Nanobody mutations against an MBL fold metallo-hydrolase

The target was a metallo-hydrolase with the metallo-beta-lactamase (MBL) fold from a Marinimicrobia bacterium, and the sequence used may be one domain of the protein.

Target sequence: MTPKITPTVDHWLNTGELKVGDFLIQCVETPGHTPGGTCLVINDHVFTGDTIFAGSVGRTDLPGGDWNTLCESLVKAMKEIPGDYILHPGHGLHTTLKNEMLKNPFLIPLLKRVNS

The binder was a nanobody of 125 residues, beginning from this sequence: QVQLVESGGGLVQAGGSLRLSCAASGRTSFRFADGWFRQAPGKEREFVAAIRRIGGRTYYADSVKGRFTISRDNAKNTVYLQMNSLKPEDTAVYYCAAERRNLDDVTTPENYDYWGQGTQVTVSS

Predicted complex (target, then binder):
């Protein structure tokens, strides 16, 4: 089904929110894999791109990547996104933040920073 | 530091509709969920509907599903409850509330940090 889309990508960048028909699309900025990394949230679905995967996170060893920045972004995502929302990574299996906070070896070390 | 003010209550015949509004003022940037609760005389306050700030996921009590719709206008810092197909058992004082701790359970009144004064909805048969 093709959604009715009237706003542009520039609208997303200016407001952090985009309304497309009956849907609200919200951005959580999550740089680290790239400087422009962003998670898109629609209802209870989160499109995480290359920020979070099932069991892994985005690599940071390419130009523009930064591990400390990605860690800050992961902490932010864990604080702001409800844990039961469904994560749709750029590749691989969908998951949830609740599951990844229990099992993801890259998120588990960051939990102290989320809960403080 | 957040103030919530309900409006839109009143008297309506069964089968009718009302739209409640909850205007938020003050520092509103830290609300993670907004909810509607209601309390009829002699009954406990009960959950009606909630909407999360991130993603806009909505939640409804079984007794109102299909009849009530919660929505939010971020530009106006206002949450709405559209109430259709009203029944006498919907008669209650309706309260809006805001939750600021991003808690998993949006249906529990004790999880909400800020409350409005309430607006009366009366549905006559």
């Amino acid at each position: 089904m093709t959604p009715k889309i009237t706003p542009t990508v520039d609208h997303w960048l200016n407001t952090g929110e985009l309304k497309v028909g009956d849907f609200l699309i919200q951005c959580v900025e999550t740089p680290g894999h790239t400087p422009g990394g962003t998670c898109l949230v629609i209802n209870d679905h989160v499109f995480t791109g290359d920020t979070i995967f099932a069991g892994s996170v985005g690599r940071t060893d390419l130009p523009g990547g930064d591990w400390n920045t990605l860690c800050e972004s992961l902490v932010k995502a864990m604080k702001e996104i409800p844990g039961d929302y469904i994560l749709h990574p750029g590749h691989g299996l969908h998951t949830t933040l609740k599951n990844e906070m229990l099992k993801n070896p890259f998120l588990i070390p960051l939990l102290k920073r989320v809960n403080s | 530091q957040v103030q919530l003010v309900e409006s839109g209550g009143g008297l309506v015949q069964a089968g009718g509709s009302l739209r409640l509004s909850c205007a938020a003022s003050g520092r509103t940037s830290f609300r993670f969920a907004d909810g509607w609760f209601r309390q009829a005389p002699g009954k406990e306050r009960e959950f009606v509907a909630a909407i999360r700030r991130i993603g806009g996921r909505t939640y409804y009590a079984d007794s109102v599903k299909g009849r009530f719709t919660i929505s939010r206008d971020n530009a106006k810092n206002t949450v709405y409850l559209q109430m259709n197909s009203l029944k006498p058992e919907d008669t209650a004082v309706y309260y809006c509330a805001a939750e600021r701790r991003n808690l998993d359970d949006v249906t529990t009144p004790e999880n909400y940090d800020y409350w409005g004064q309430g607006t009366q909805v009366t549905v006559s048969s």

The site on the target comprised strand residues Glu17, Leu24, Gln26, Val28 and Val41, helix residues Met78 to Glu80 and Lys98, and loop residues Asn43, Asp44 and Ile81 to Tyr85. Numbering is sequential along each chain and follows no antibody scheme. All structures here were predicted, and every statement about binding rests on a computed assessment of their interfaces, with nothing measured. Each candidate was compared with the parent sequence, meaning the best design up to that point.

The first candidate carried I54L in CDR2. The starting nanobody could not be placed reliably on the target, so Ile54 had no assignable contacts. Predicted affinity increased, and the candidate became the parent sequence. Leu54 lay against the target's Gln26, Val28, Val41 and Ile81 and made a backbone hydrogen bond to Tyr85. Leucine and isoleucine are equal in size and similarly hydrophobic, so shape was the likely difference: leucine branches one carbon farther from the backbone, which may suit this largely nonpolar patch.

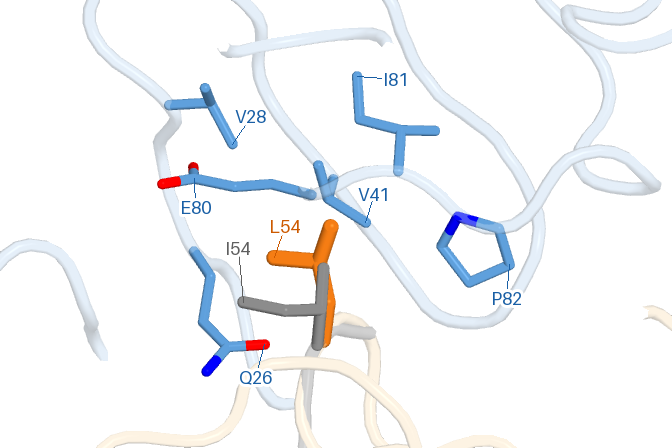
I54L beside Gln26, Val28, Val41 and Ile81, with the old side chain gray, the new one orange and target residues blue. In every panel, a dashed line is a polar contact in that particular model; some don't hold up in repeat predictions, and the text doesn't count them.

G55N and Y59H were tried together in CDR2. The backbone of Gly55 had hydrogen bonded to the target's Gln26 and to the backbone of Asn43, while Tyr59 only grazed Asp84. This candidate ranked far lower and had no dependable docked position. A side chain at 55 may have crowded the close backbone approach, although the two mutations were not separated.

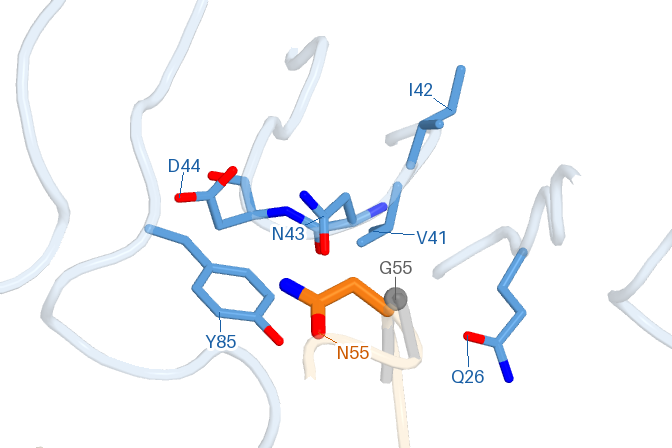
G55N laid onto the earlier design's pose, near target residues Gln26, Asn43 and Asp44.

Another candidate paired F32Y in CDR1 with L54I. Phe32 had rested on the target's Lys79 and Glu80, and Leu54 on the patch around Val28 and Val41. Computed binding went down sharply, and the placement became uncertain. Restoring the starting isoleucine could have been enough to explain this, so the effect of the tyrosine hydroxyl remained unknown.

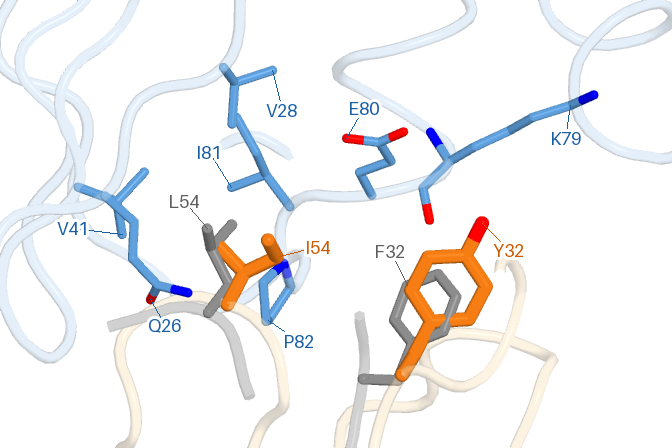
F32Y and L54I with target residues Val28, Val41, Lys79, Glu80 and Ile81.

R57N replaced a CDR2 arginine that lay against the target's Asn43 and Asp44 and formed salt bridges with Asp44 and Asp84. Predicted affinity decreased. The complex was too uncertain to yield new contacts, but asparagine is short and neutral, and it probably could not stand in for a long cation between acidic loops.

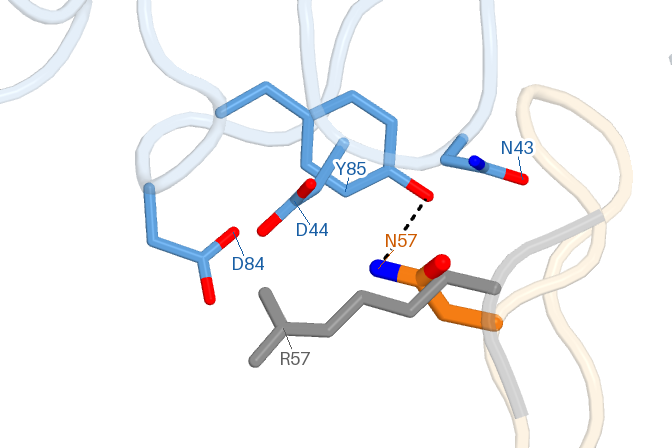
R57N with target residues Asn43, Asp44, Asp84 and Tyr85.

L54V shortened the side chain that touched the target's Gln26, Val28, Val41 and Ile81. The result was a steep fall in computed binding, with no settled pose. Valine branches next to the backbone, as isoleucine does, and presumably lacked the reach of leucine.

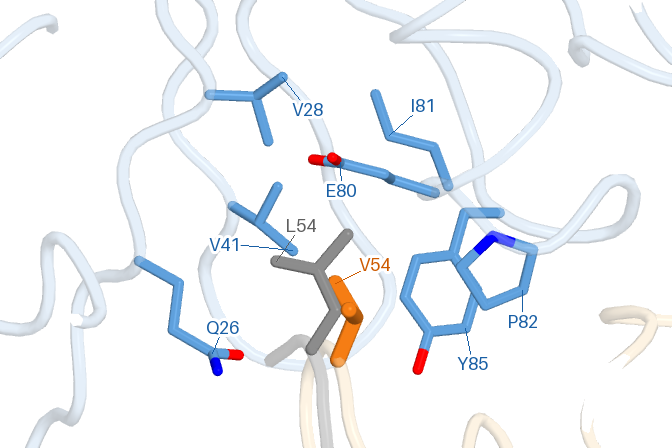
L54V among target residues Gln26, Val28, Val41 and Ile81.

F32V removed the aromatic ring that sat against the target's Lys79 and Glu80. The ranking was essentially unchanged, and the parent sequence stayed. Val32 touched only Glu80, which Leu54 now reached as well. The binder's Gly55 lost its bond to Asn43, and Arg57 no longer packed against Asp44. The ring therefore seemed dispensable, with small rearrangements perhaps offsetting its loss.

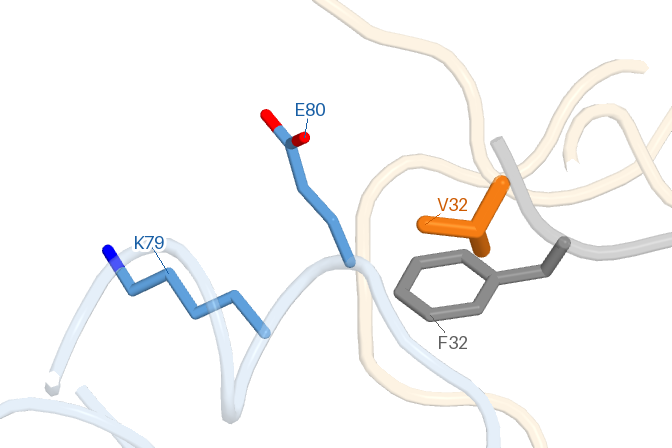
F32V next to target residues Lys79 and Glu80.

F32L and L54F came as a pair, changing the binder's contact with Lys79 and Glu80 and its contact with the Val28 patch. The candidate ranked far below the parent sequence and could not be docked with confidence. Since valine had been tolerated at 32, the bulky ring at 54 was the likelier cause, though neither mutation was tested alone.

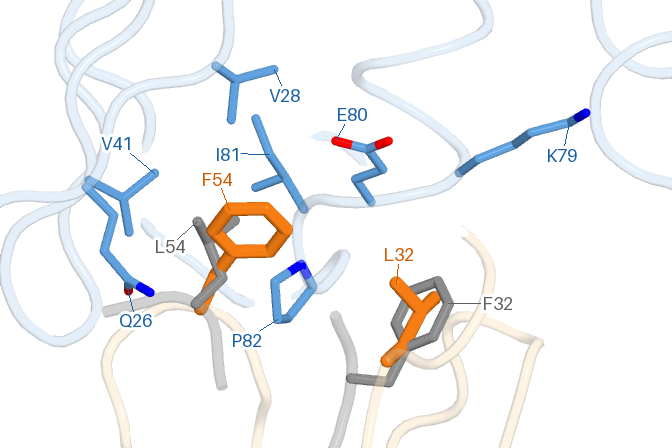
F32L and L54F with target residues Val28, Val41, Lys79 and Glu80.

L54F was also combined with R52K in CDR2. Leu54 had covered the same nonpolar patch, and Arg52 had leaned on the target's Pro82 and Tyr85. Predicted affinity decreased greatly, leaving no trustworthy interface. Both phenylalanine candidates had now fared alike, which suggested a poor fit at 54 and left the effect of lysine at 52 unresolved.

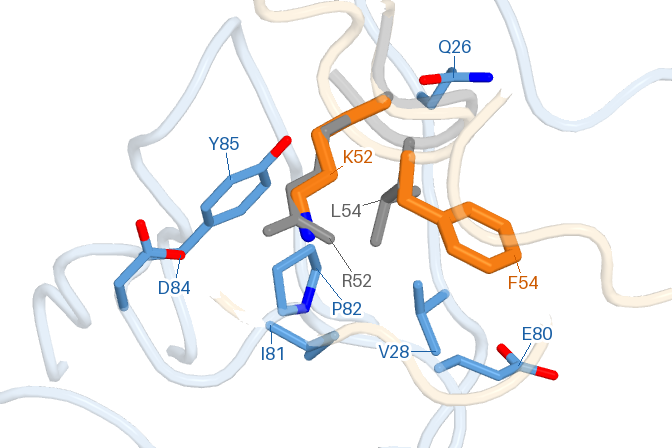
R52K and L54F laid onto the earlier design's pose, near target residues Val28, Pro82, Asp84 and Tyr85.

G55T changed only the glycine whose backbone bonded to the target's Gln26 and Asn43. Computed binding went far down, and the nanobody had no clear position. Glycine takes little room and permits backbone angles that other residues disfavor. Either property could explain both this result and the earlier one with asparagine.

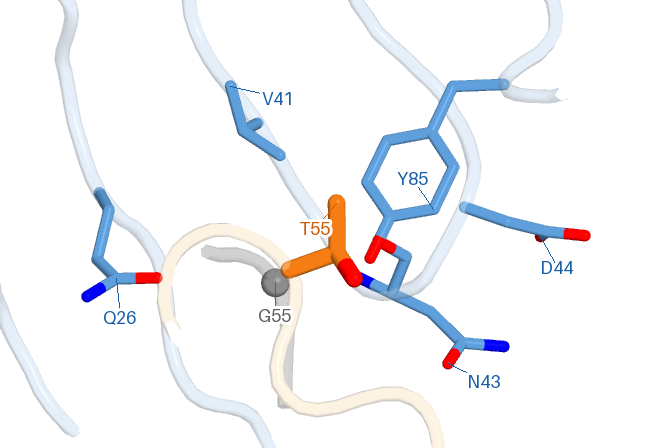
G55T laid onto the earlier design's pose, near target residues Gln26, Val41 and Asn43.

L54A cut the leucine on the target's Gln26, Val28, Val41 and Ile81 back to a methyl group. It ranked much lower, without a reliable pose. Alanine could in principle make the same backbone hydrogen bond to Tyr85, so the missing side-chain packing was the probable cause.

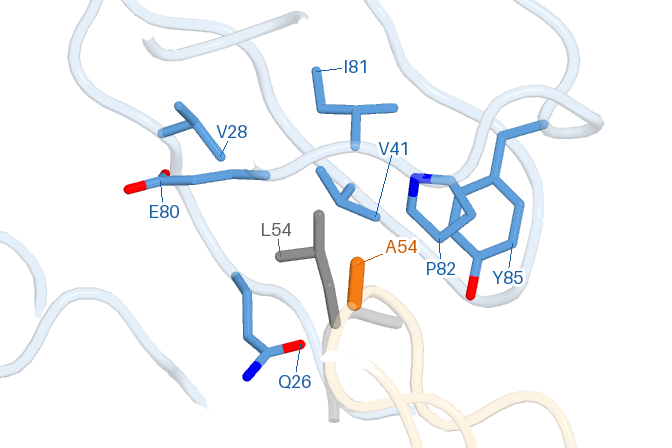
L54A laid onto the earlier design's pose, with target residues Gln26, Val28, Val41 and Ile81.

E99L altered a CDR3 glutamate that had no consistent contact with the target. Predicted affinity increased, and this candidate, carrying I54L and E99L, became the parent sequence. Leu99 made no lasting contact either, but the interface shifted. The binder's Phe30 gained packing on Glu80, Phe32 on Pro82 and Asn102 on Lys79, while Gly55 lost its bond to Asn43 and Arg57 let go of Asp44. The benefit was presumably indirect, perhaps from a change in how CDR3 sat or from removing a negative charge facing an acidic site.

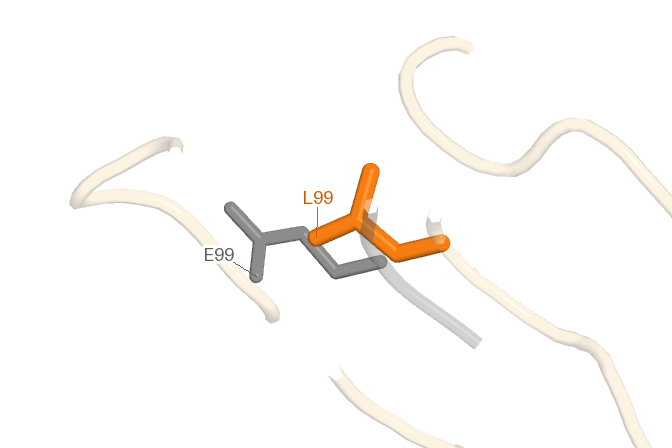
E99L, with no target residue close enough to be drawn.

R101N changed another CDR3 residue with no persistent target contact. The candidate ranked lower. Asn101 also stayed clear of the target, yet the binder's Phe30 lost Glu80, Phe32 lost Pro82 and Arg53 lost its backbone bond to Gln26. Arg57 regained Asp44 and touched Tyr85. Loop shape or overall charge may have mattered, but the contacts did not show how.

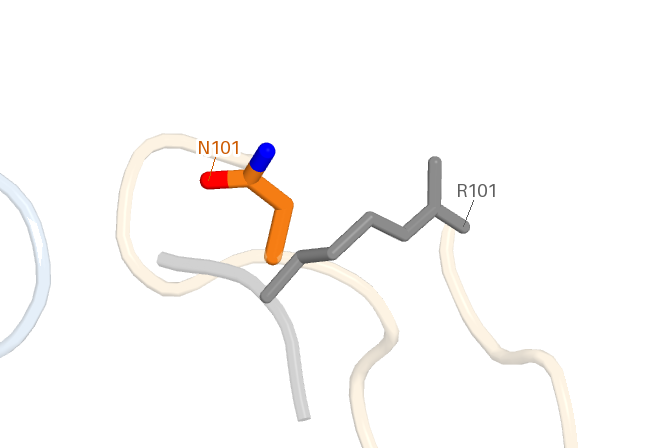
R101N, with no target residue near enough to appear.

F30S replaced a CDR1 ring lying on the target's Glu80. Computed binding stayed about level, and the mutation was not carried forward. Ser30 had no regular partner. The binder's Phe32 moved from Pro82 to Lys79, and Gly55 and Arg57 picked up contacts with Asn43, while Arg52 lost a salt bridge to Asp84 and Leu54 lost touch with Pro82. These exchanges appeared to balance out.

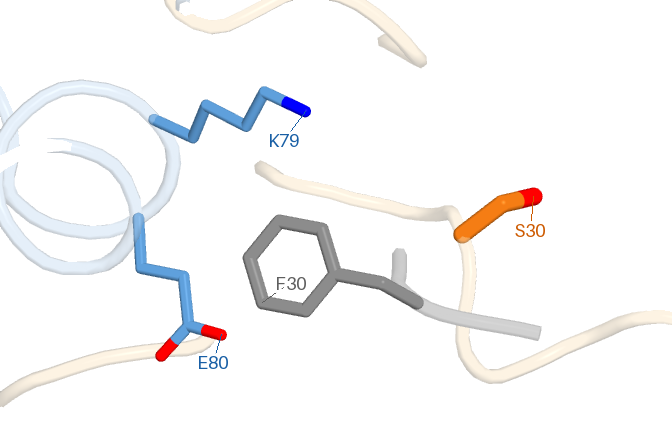
F30S beside target residues Lys79 and Glu80.

L54H substituted the leucine that by then touched the target's Glu80 and Pro82 as well as Gln26, Val28, Val41 and Ile81. A large decrease in predicted affinity followed, and no credible pose remained. A flat, polar imidazole probably matched this patch in neither shape nor chemistry.

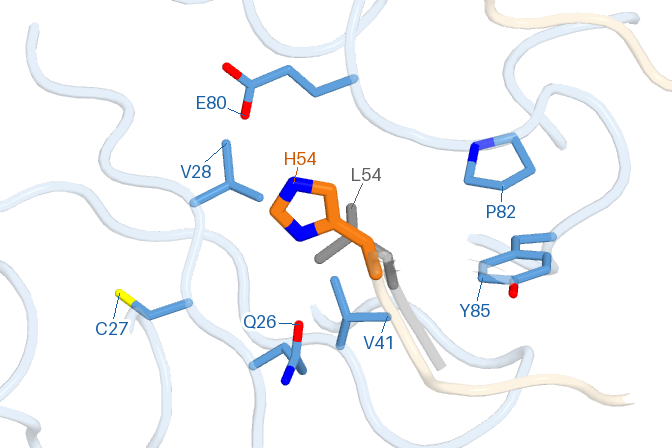
L54H among target residues Gln26, Val28, Val41, Glu80 and Pro82.

R53Y and G56Q were introduced together in CDR2. Arg53 had made a backbone hydrogen bond to the target's Gln26 and a salt bridge with Glu80, whereas Gly56 had no stable contact. Computed binding went up, and both mutations were kept. Tyr53 preserved the backbone bond but gave up the salt bridge, Gln56 packed against Leu24, and Arg57 recovered its salt bridge with Asp44. Wider coverage of the strands may have helped, but neither mutation could be credited alone.

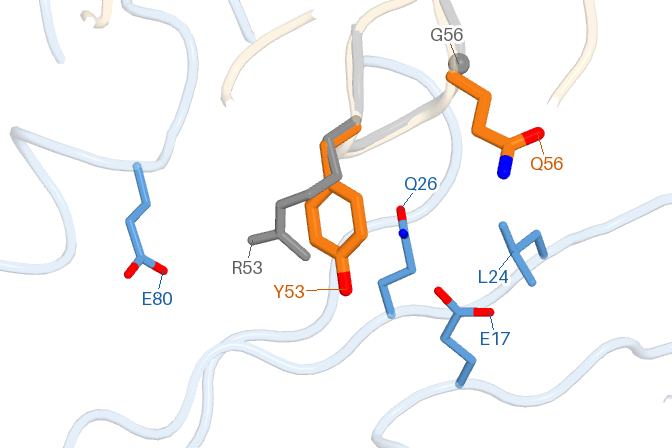
R53Y and G56Q with target residues Glu17, Leu24, Gln26 and Glu80.

That candidate was the best overall, carrying R53Y, I54L, G56Q and E99L. It ranked far higher than the starting design, and its interface was predicted with moderate confidence.

Final sequence: QVQLVESGGGLVQAGGSLRLSCAASGRTSFRFADGWFRQAPGKEREFVAAIRYLGQRTYYADSVKGRFTISRDNAKNTVYLQMNSLKPEDTAVYYCAALRRNLDDVTTPENYDYWGQGTQVTVSS

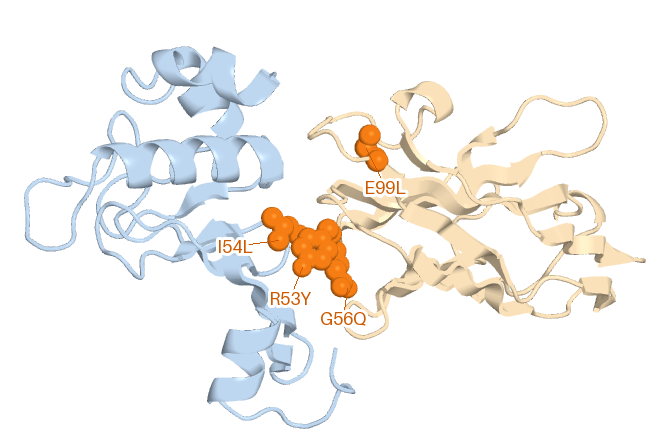
The whole final complex, with the target pale blue, the binder pale orange and side chains that differ from the start as orange spheres.

The predictions favored an interface built around CDR2. Binder position 54 called for leucine on the target's Val28, Val41 and Ile81, and position 55 for glycine close to Gln26. Arginine was favored at 57, facing Asp44 and Asp84, with Arg52 also pairing with Asp84. Tyr53 and Gln56 were favored as a pair along Gln26 and Leu24. Away from direct contact, leucine was preferred to glutamate at 99, and arginine to asparagine at 101.

At the edges, the binder's Phe30 and Phe32 lay on Glu80, but each could be made smaller with little predicted change. Framework Asn74 bonded to the target's Glu17, Asn102 to the backbone of Met78, Lys79 and Ile81, and Asp104 paired with Lys98, though these positions were never varied. The changes the predictions argued against most were a short, beta-branched or aromatic residue at 54, a side chain at 55, and loss of the long positive side chain at 57.